# Substitutions in an antibody Fv against a putative quinol monooxygenase

The target was a putative quinol monooxygenase from Alphaproteobacteria, possibly one domain of a larger protein.

Target sequence: MIFVSMTIDALPGQRDLLAAAMADMMAETRRESGCIVYTYARDLADPDRFHLCEMWETLAAMEDHIDAGHSLRFTSVLGDVAKISQVKAFGGDVEKVRIRAPAPRGG

The binder was an antibody Fv, with one heavy and one light variable domain.

Starting design: VH: EVQLVESGGGLVQPGGSLRLSCAASGFTSSDSLVHWVRQAPGKGLEWVASIYLNSGYTSYADSVKGRFTISADTSKNTAYLQMNSLRAEDTAVYYCARLQYPLSSGEYNLYWGQGTLVTVSS VL: DIQMTQSPSSLSASVGDRVTITCRASQSFFLTIAWYQQKPGKAPKLLIYSTQIRQSGVPSRFSGSRSGTDFTLTISSLQPEDFATYYCQQKLYMKWTFGQGTKVEIK

Modelled complex:
């Protein structure tokens, strides 16, 4: 299983163009085989900053994604409108665990 | 029909100034990046400057920063390159190129002009 | 900043030959490139964008590919009209960088 966390900053005045491209990228990427999670979110403290969370079943699935047509088009848009400020990627054997919910308040 | 026409090139002495224009027609939106790219005689292509028309955000090559200014008048669909403190090494054909958004599937909406010659010589 | 090394600087070939031109980037993730053809006295003509996507109207003998940081333009069967200079170009953070060019000459 592969996890990727990424931070992308829009260049000044380009956040709406970037967000539109991200919406299209998410729609296409979520249809790919082996894609578990692919979500961009806007940073609440910095409206030009976006966070990406990805999860892939295998490294092979993620590598296929990198060269997909929609990914190449998106990467070309990034070169015009954005800067990547952080990338962290992790791989390993993981399993889903159940996390105990906090006790209800005022109950 | 989409067209880009550069103008304003010519002969100028070192230390002088010129203003290049890139007039666009046939575009339906100002959601565009405009680039200036130059080519010295017998040499390769060199990017000079860019502007995003919607925001006015600009970027420059280190070789021209502080001397050249890219700007645009969206009401005239025209971008400009103001070149000050010109040097002999600025001698080149200057092309404008315009990338129009949104990008269509299977077609990259990048258009080039035919270039305008700038000669910097005593 | 990304550094690119285009090779070879020139080559001689015959009509019908397979021609390969390479650009090597100094790094990294999220990079795509474009390939241009230029004939003397003319503006550059876009052949390939987003690394491997052929521009409309470009013959199928032109193709682009990537292996790691090596980007390749291939002309599968050289035609008389293909004798020209070829440039790779990358963009990052709204800045363009061209390779040094490859002149393709008749043998």
């Amino acid at each position: 299983m592969i996890f990727v966390s990424m931070t992308i900053d829009a260049l000044p005045g380009q956040r709406d163009l970037l967000a539109a491209a991200m919406a299209d990228m998410m729609a296409e990427t979520r249809r790919e085989s082996g894609c578990i999670v692919y979500t961009y979110a806007r940073d609440l403290a910095d409206p030009d900053r976006f966070h990406l969370c990805e999860m892939w079943e295998t490294l092979a699935a993620m590598e296929d994604h990198i060269d997909a047509g929609h990914s190449l088009r998106f990467t070309s848009v990034l070169g015009d409108v954005a800067k990547i400020s952080q990338v962290k990627a992790f791989g390993g054997d993981v399993e889903k665990v159940r996390i105990r919910a906090p006790a209800p308040r005022g109950g | 029909e989409v067209q880009l026409v550069e103008s304003g090139g010519g002969l100028v002495q070192p230390g002088g100034s010129l203003r290049l224009s890139c007039a666009a027609s046939g575009f339906t939106s100002s959601d565009s990046l405009v680039h200036w790219v130059r080519q010295a005689p017998g040499k390769g292509l060199e990017w000079v400057a860019s502007i995003y028309l919607n925001s006015g955000y600009t970027s420059y090559a280190d070789s021209v920063k502080g001397r050249f200014t890219i700007s645009a008048d969206t009401s005239k669909n025209t971008a400009y390159l103001q070149m000050n403190s010109l040097r002999a090494e600025d001698t080149a054909v200057y092309y404008c190129a315009r990338l129009q958004y949104p990008l269509s599937s299977g077609e990259y909406n990048l258009y080039w002009g035919q270039g305008t010659l700038v000669t910097v010589s005593s | 900043d990304i550094q690119m090394t285009q090779s070879p600087s020139s080559l001689s070939a015959s009509v019908g030959d397979r021609v390969t031109i390479t650009c090597r980037a100094s790094q990294s993730f999220f990079l795509t490139i474009a390939w241009y053809q230029q004939k003397p006295g003319k503006a550059p003509k876009l052949l390939i964008y987003s690394t491997q996507i052929r521009q409309s109207g470009v013959p199928s003998r032109f193709s682009g590919s990537r292996s790691g940081t090596d980007f390749t333009l291939t002309i599968s069967s050289l035609q008389p009209e293909d004798f020209a200079t070829y440039y790779c170009q990358q963009k990052l953070y709204m800045k363009w960088t061209f390779g040094q060019g490859t002149k393709v000459e008749i043998k």

Numbering is sequential along each chain. Binder residues are labelled heavy or light, and all other numbered residues belong to the target.

The site included a loop from Leu11 to Gln14, nearby Leu17, a helical stretch between Ile66 and Val81, and strand residues such as Met6, Lys83, Ile84 and Val87. All structures and binding changes here came from a prediction model, and none was measured. Each trial made one substitution in the parent, meaning the best design up to that point.

## Trial 1: light T32V

Light Thr32, in CDR-L1, lay against Leu72 and Thr75. Changing it to valine was predicted to improve binding, and this variant became the parent. The valine kept those contacts and added Ser76, while light Ser50 gained a hydrogen bond to the Leu72 backbone. Valine has nearly the shape of threonine, with a methyl in place of the hydroxyl, which probably suited a spot partly covered by a leucine.

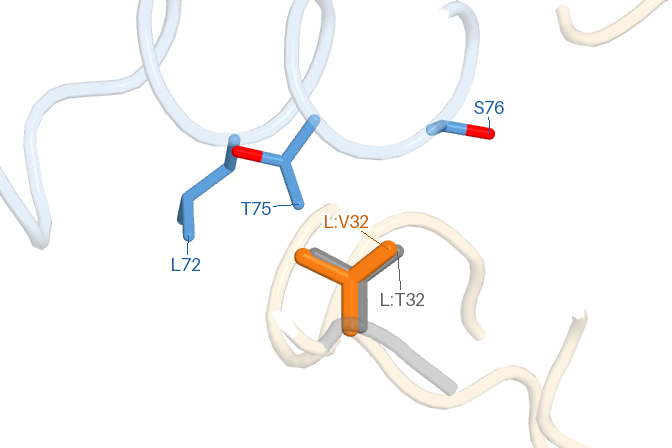
Light T32V beside Leu72, Thr75 and Ser76, with the old side chain in gray, the new one in orange and target residues in blue. Only one of the repeated predictions is pictured each time, with dashes for its possible hydrogen bonds; a bond that most other predictions lack is treated as absent in the text.

## Trial 2: heavy D31Y

Heavy Asp31, in CDR-H1, only grazed Leu17. Tyrosine here was predicted to be neutral, and the parent was kept. The ring settled against Leu17, heavy Tyr52 hydrogen-bonded to the Asp80 backbone, and heavy Asn54 bonded to Gln14 and the Gly13 backbone. However, heavy Leu33 lost touch with Asp80 and heavy Ser55 with Gly13, so gains and losses may have cancelled.

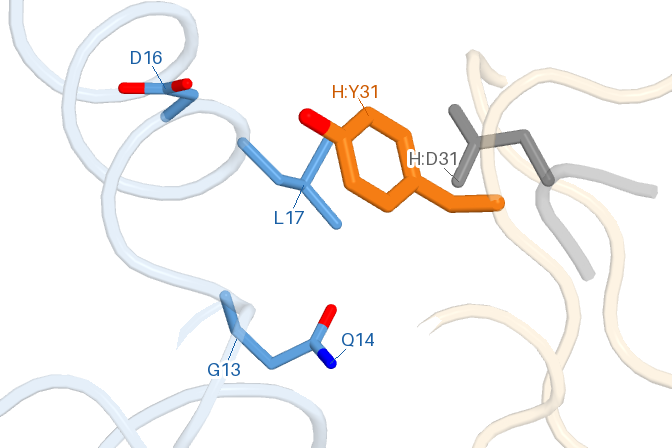
Heavy D31Y with target residues Gly13, Gln14, Asp16 and Leu17.

## Trial 3: heavy Y57R

Heavy Tyr57, in CDR-H2, rested on Leu11 and Pro12. Its replacement by arginine was predicted to be severely deleterious and was discarded. The model could no longer place the binder with confidence, so no new contacts could be read. A flexible, charged side chain was probably a poor substitute for a flat ring on this nonpolar patch.

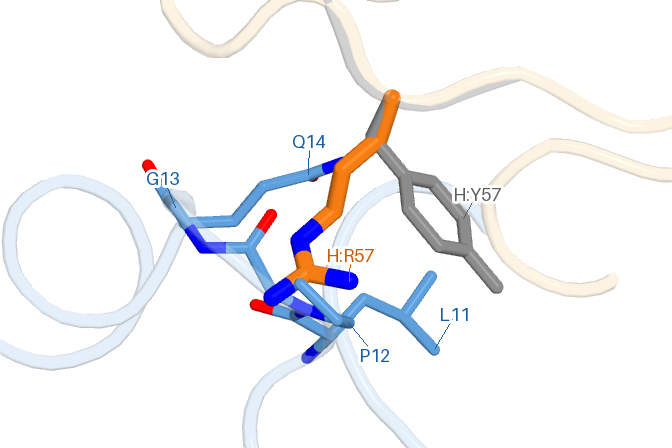
Heavy Y57R, laid onto the parent's pose, with target residues Leu11, Pro12, Gly13 and Gln14.

## Trial 4: heavy Y52K

Heavy Tyr52, also in CDR-H2, contacted Gln14 and Leu17. The change to lysine was computed to be unfavorable and was dropped. Lysine retained Gln14 but not Leu17. Heavy Asn54 gained a hydrogen bond to Gln14, while contacts from heavy Ser55 to Gly13 and from light Lys91 to Gly79 disappeared. The narrow lysine chain apparently could not cover the hydrophobic surface that the ring had.

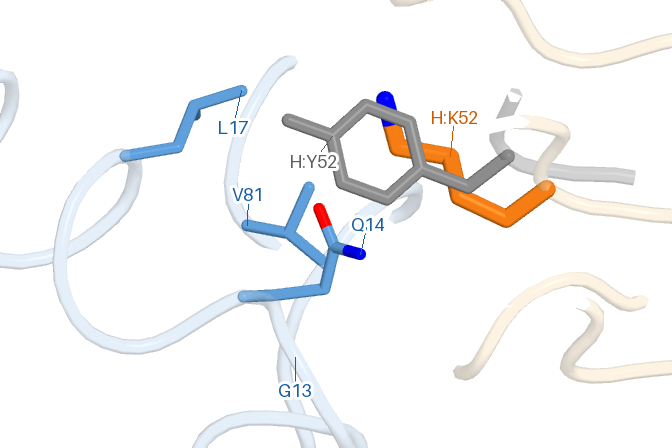
Heavy Y52K with target residues Gly13, Gln14, Leu17 and Val81.

## Trial 5: heavy L33S

Heavy Leu33, in CDR-H1, sat against Asp80. Serine was predicted to impair binding, so leucine stayed. The serine made no lasting contact with the target, and light Lys91 lost its hydrogen bond to the Ser76 backbone. Heavy Ser55 gained a bond to Gln14, and heavy Leu103 closed on Ser76 and Val77, but these did not compensate. The smaller side chain likely left a gap beside Asp80.

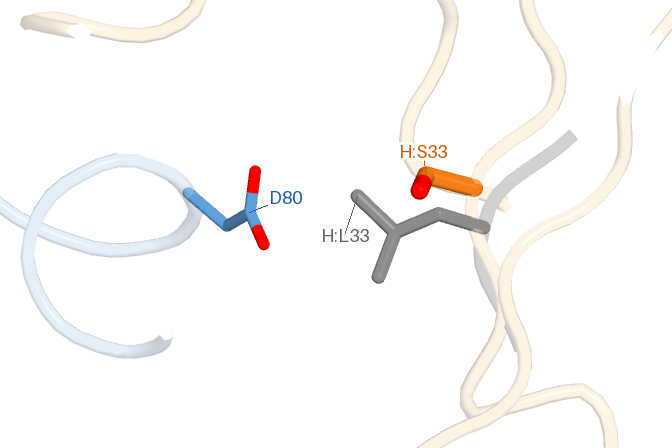
Heavy L33S with target residue Asp80.

## Trial 6: light F29Y

Light Phe29, in CDR-L1, touched Val87 on a target strand. Adding a hydroxyl to make tyrosine was predicted to be harmless but brought no gain, and it was not kept. The tyrosine only brushed Val87, while neighboring light Phe30 picked up that contact. One ring seemed to cover for the other.

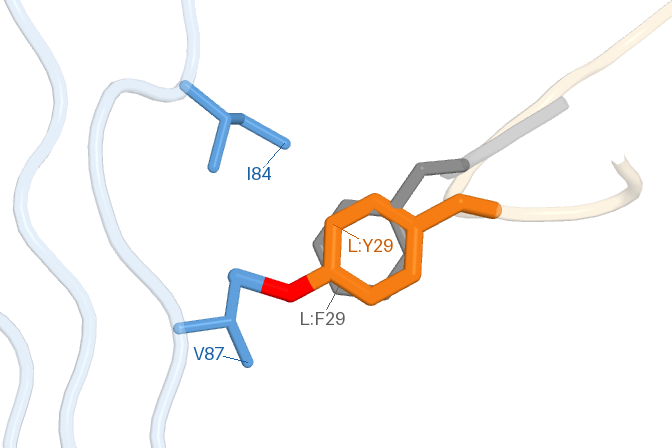
Light F29Y with target residues Ile84 and Val87.

## Trial 7: light L31N

Light Leu31, in CDR-L1, had only marginal contact with Thr75. Asparagine in its place was predicted to be harmful and was rejected. It was just as marginal against Thr75, but the hydrogen bond from light Ser50 to the Leu72 backbone was lost. The leucine may have mattered indirectly, by holding nearby light-chain residues in position.

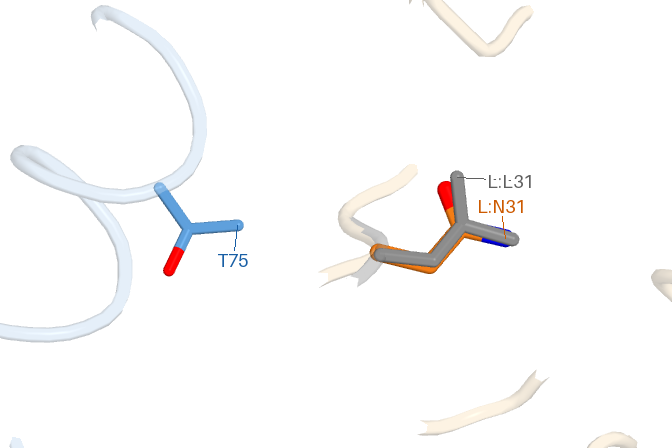
Light L31N with target residue Thr75.

## Trial 8: heavy L99A

Heavy Leu99, in CDR-H3, barely reached Asp80. Trimming it to alanine was computed to be strongly unfavorable, and the parent stood. Alanine had no consistent target contact, but losing so faint a touch did not explain so large an effect. The leucine may have supported CDR-H3 or the junction between the heavy and light domains.

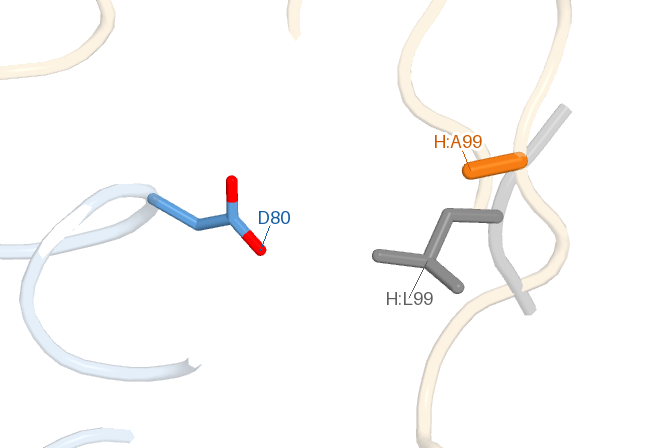
Heavy L99A with target residue Asp80.

## Trial 9: light Q52K

Light Gln52, in CDR-L2, leaned on Leu72. With lysine there, predicted binding was essentially unchanged, and glutamine was retained. Lysine kept the Leu72 contact, reached Asp67 and hydrogen-bonded to its backbone. It formed no salt bridge, and the added contacts may have been too exposed to count for much.

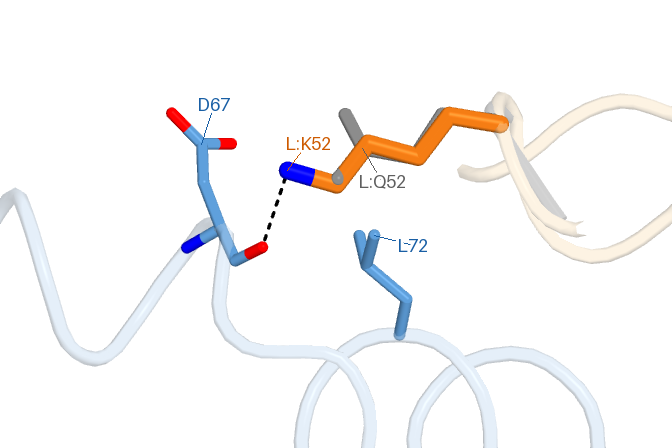
Light Q52K with target residues Asp67 and Leu72.

## Trial 10: heavy L33I

This trial put isoleucine in place of heavy Leu33, which bordered Asp80. The substitution was predicted to be neutral and was not carried forward. Isoleucine preserved the Asp80 contact. Together with the serine result, this suggested that the position needed aliphatic bulk but tolerated different branching.

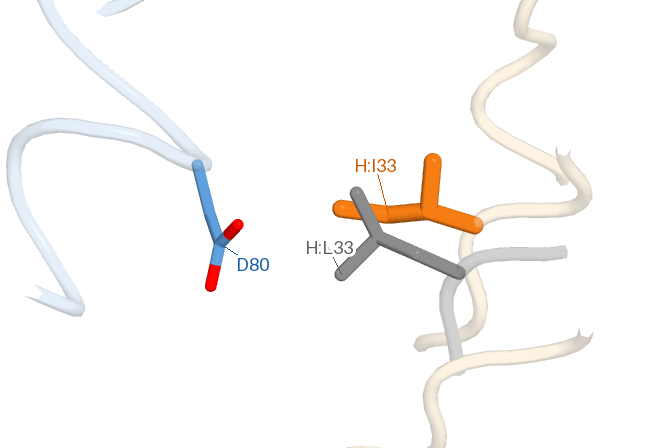
Heavy L33I with target residue Asp80.

## Trial 11: heavy S55T

Heavy Ser55, in CDR-H2, lay next to Gly13. Threonine was predicted to be deleterious and was set aside. It still touched Gly13, so the contacts offered no explanation. Its extra methyl may have fitted poorly against the target loop or strained the turn of CDR-H2.

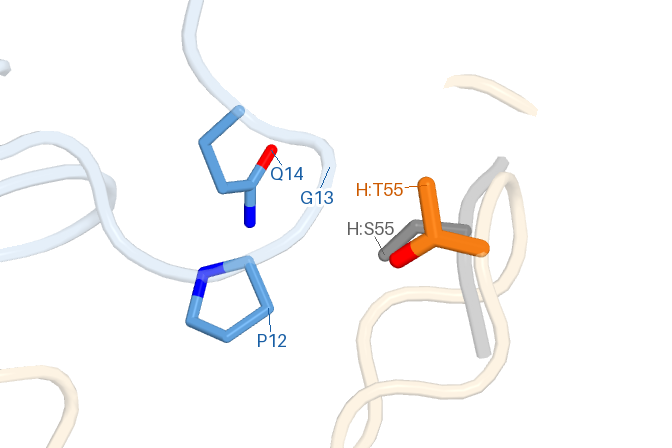
Heavy S55T with target residues Pro12, Gly13 and Gln14.

## Trial 12: light Y93D

Light Tyr93, in CDR-L3, contacted Lys83 and formed a backbone-to-backbone hydrogen bond with Gly79. Swapping it for aspartate was computed to make little difference, leaving the parent in place. Aspartate stayed against Lys83 but lost the Gly79 bond. A negative charge near the lysine may have offset that loss.

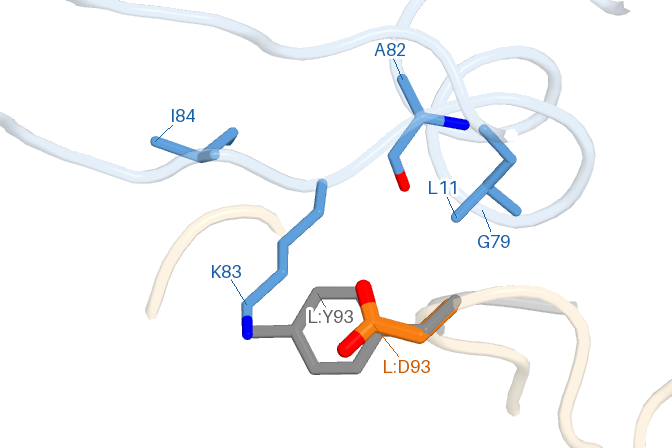
Light Y93D with target residues Leu11, Gly79, Ala82, Lys83 and Ile84.

## Trial 13: heavy L103G

Heavy Leu103, in CDR-H3, skimmed Val77. Removing its side chain with glycine was predicted to impair binding, and the variant was dropped. Glycine made no stable contact with the target. Besides giving up a little hydrophobic surface, it probably made the loop more flexible.

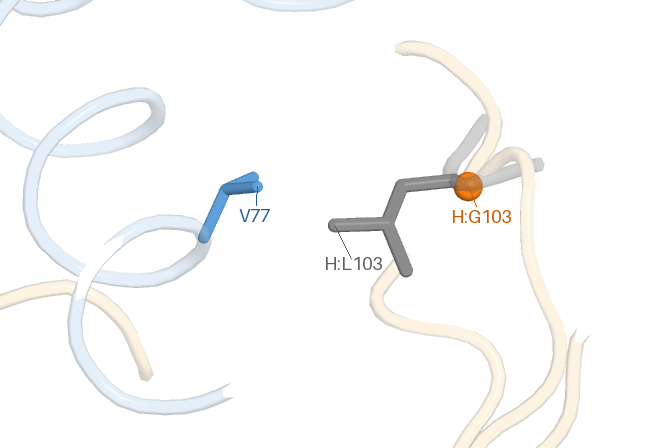
Heavy L103G with target residue Val77.

## Trial 14: heavy Y57M

Methionine replaced heavy Tyr57, the ring lying over Leu11 and Pro12. This was predicted to be very harmful, and tyrosine was retained. As with arginine, the model found no reliable arrangement of the complex. Since methionine is nonpolar, hydrophobicity alone seemed insufficient. The position probably needed the rigid aromatic face, which stacks well on proline.

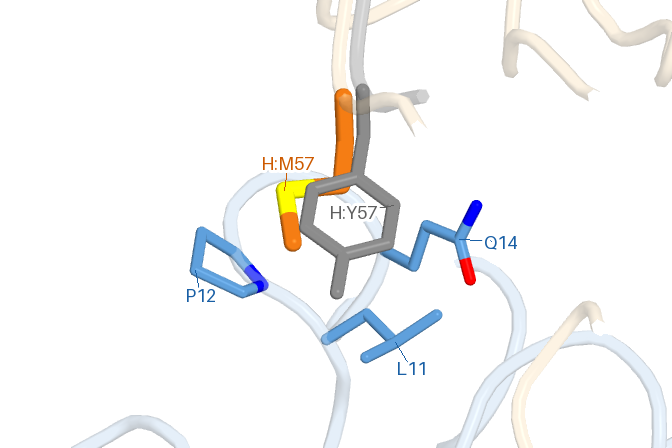
Heavy Y57M with target residues Leu11, Pro12 and Gln14.

## Trial 15: light Y93F

Light Tyr93, beside Lys83 and bonded through its backbone to Gly79, was changed to phenylalanine. The substitution was computed to be unfavorable and was not kept. Phenylalanine preserved both interactions and even added Ala82, so lost contacts were not the cause. A wholly nonpolar ring may have been ill suited to a spot next to a charged lysine.

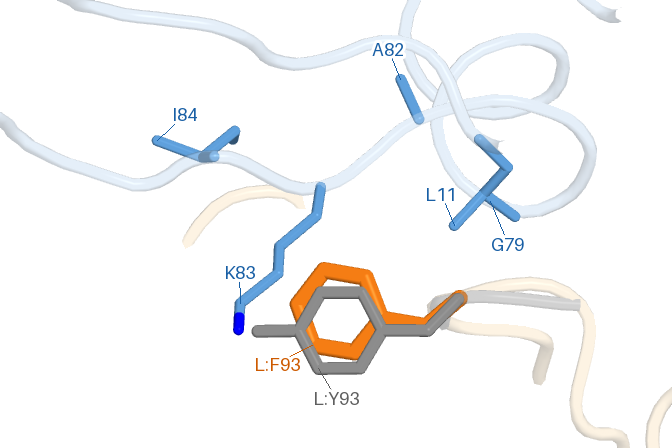
Light Y93F with target residues Leu11, Gly79, Ala82, Lys83 and Ile84.

## Trial 16: light Y93E

Glutamate was next tried in place of light Tyr93, with its Lys83 contact and Gly79 backbone bond. It was predicted to be beneficial, and the variant, now light T32V/Y93E, became the parent. Both interactions survived. No salt bridge appeared, but a general attraction to Lys83 was plausible. Glutamate supplied the charge that phenylalanine lacked while keeping the backbone bond that aspartate had lost.

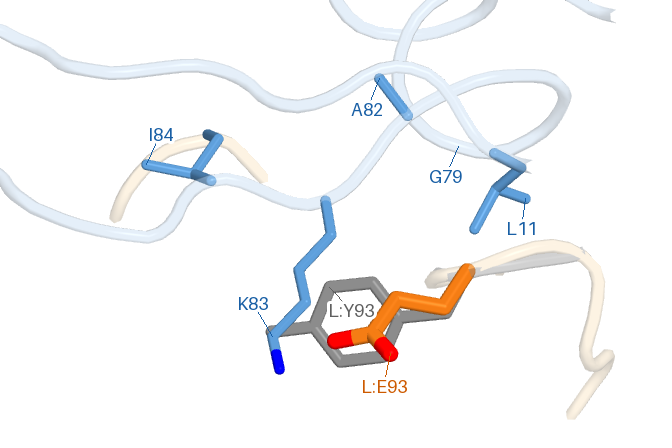
Light Y93E with target residues Leu11, Gly79, Ala82, Lys83 and Ile84.

## Trial 17: heavy Y52W

Heavy Tyr52, which touched Gln14 and Leu17, was enlarged to tryptophan. This was predicted to be helpful and was adopted into the parent. Tryptophan kept both contacts, extended to Asp80 and Val81, and hydrogen-bonded to the Asp80 backbone. Heavy Asn54 and heavy Ser55 gained hydrogen bonds to Gln14, and heavy Tyr101 fitted against Asp80. Heavy Ser55 left Gly13, and light Gln52 lost a bond it had made to the Asp67 backbone in the previous parent. The broader ring likely helped by spanning the space between Leu17 and Val81, where lysine had covered less than tyrosine.

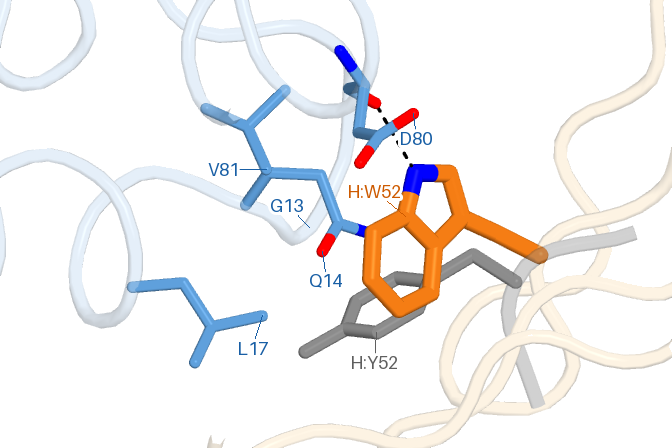
Heavy Y52W with target residues Gly13, Gln14, Leu17, Asp80 and Val81.

## Trial 18: light S50D

Light Ser50, in CDR-L2, touched Leu72 and hydrogen-bonded to its backbone. Aspartate was predicted to be neutral, so serine stayed. The aspartate still touched Leu72 and formed a salt bridge with Arg73 and a hydrogen bond to Ser76, but gave up the backbone bond. Arg73 also exchanged its contact with light Ile53 for one with heavy Leu103. One set of interactions appeared to replace another of similar worth.

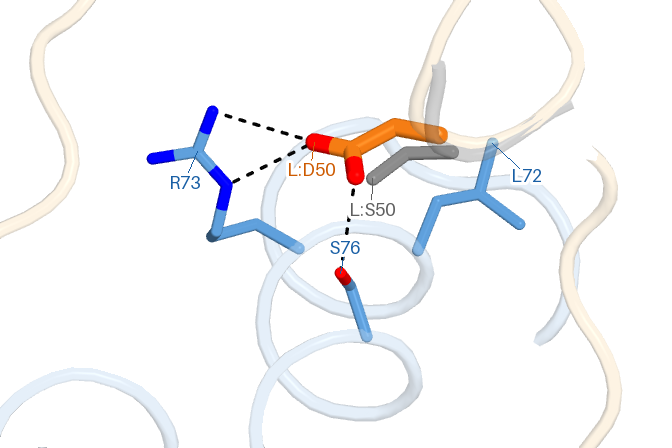
Light S50D with target residues Leu72, Arg73 and Ser76.

## The final design

The best design combined heavy Y52W with light T32V/Y93E. It was predicted to bind far better than the starting design, with a confidently modelled interface.

Final design: VH: EVQLVESGGGLVQPGGSLRLSCAASGFTSSDSLVHWVRQAPGKGLEWVASIWLNSGYTSYADSVKGRFTISADTSKNTAYLQMNSLRAEDTAVYYCARLQYPLSSGEYNLYWGQGTLVTVSS VL: DIQMTQSPSSLSASVGDRVTITCRASQSFFLVIAWYQQKPGKAPKLLIYSTQIRQSGVPSRFSGSRSGTDFTLTISSLQPEDFATYYCQQKLEMKWTFGQGTKVEIK

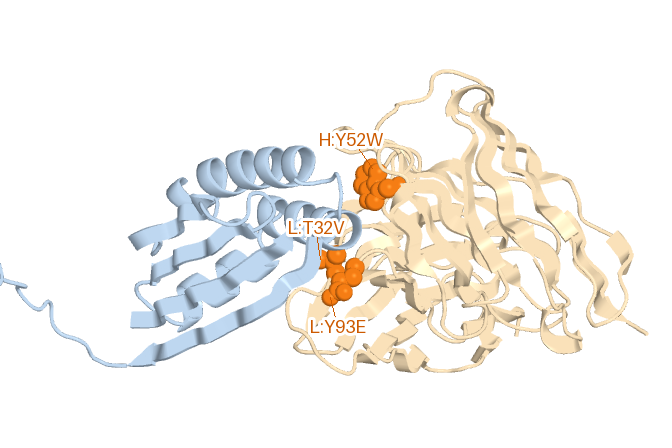
The whole final complex, with the target in pale blue, the binder in pale orange and the side chains that differ from the start as orange spheres.

## What the predictions favor for this target

On the heavy chain, the predictions favored aromatic rings at two positions: tyrosine at 57 over Leu11 and Pro12, and tryptophan at 52 reaching from Gln14 and Leu17 to Asp80 and Val81. Long, flexible replacements fared poorly at both. Heavy 33 needed an aliphatic side chain such as leucine or isoleucine, and heavy 55 preferred serine to threonine.

On the light chain, they favored valine at 32 against Leu72, Thr75 and Ser76, and glutamate at 93 near Lys83, with its backbone bond to Gly79 intact. Phenylalanine was a choice to avoid at light 93. Light 29, 50 and 52 and heavy 31 each tolerated the alternative tried, but extra hydrogen bonds or a salt bridge did not guarantee a predicted gain.

Other parts of the modelled interface were never varied, so their preferences remained untested. Heavy Tyr101 and light Lys91 engaged Asp80, light Phe30 covered Met6, Leu78 and Ile84, light Met94 bonded to the Gly79 backbone, and light Arg66 paired with Asp67.

Finally, the predictions favored keeping heavy Leu99, heavy Leu103 and light Leu31. Each hardly touched the target, yet a smaller or more polar replacement was computed to be unfavorable, most sharply at heavy 99. A faint contact should not be taken to mean that a side chain is free to change.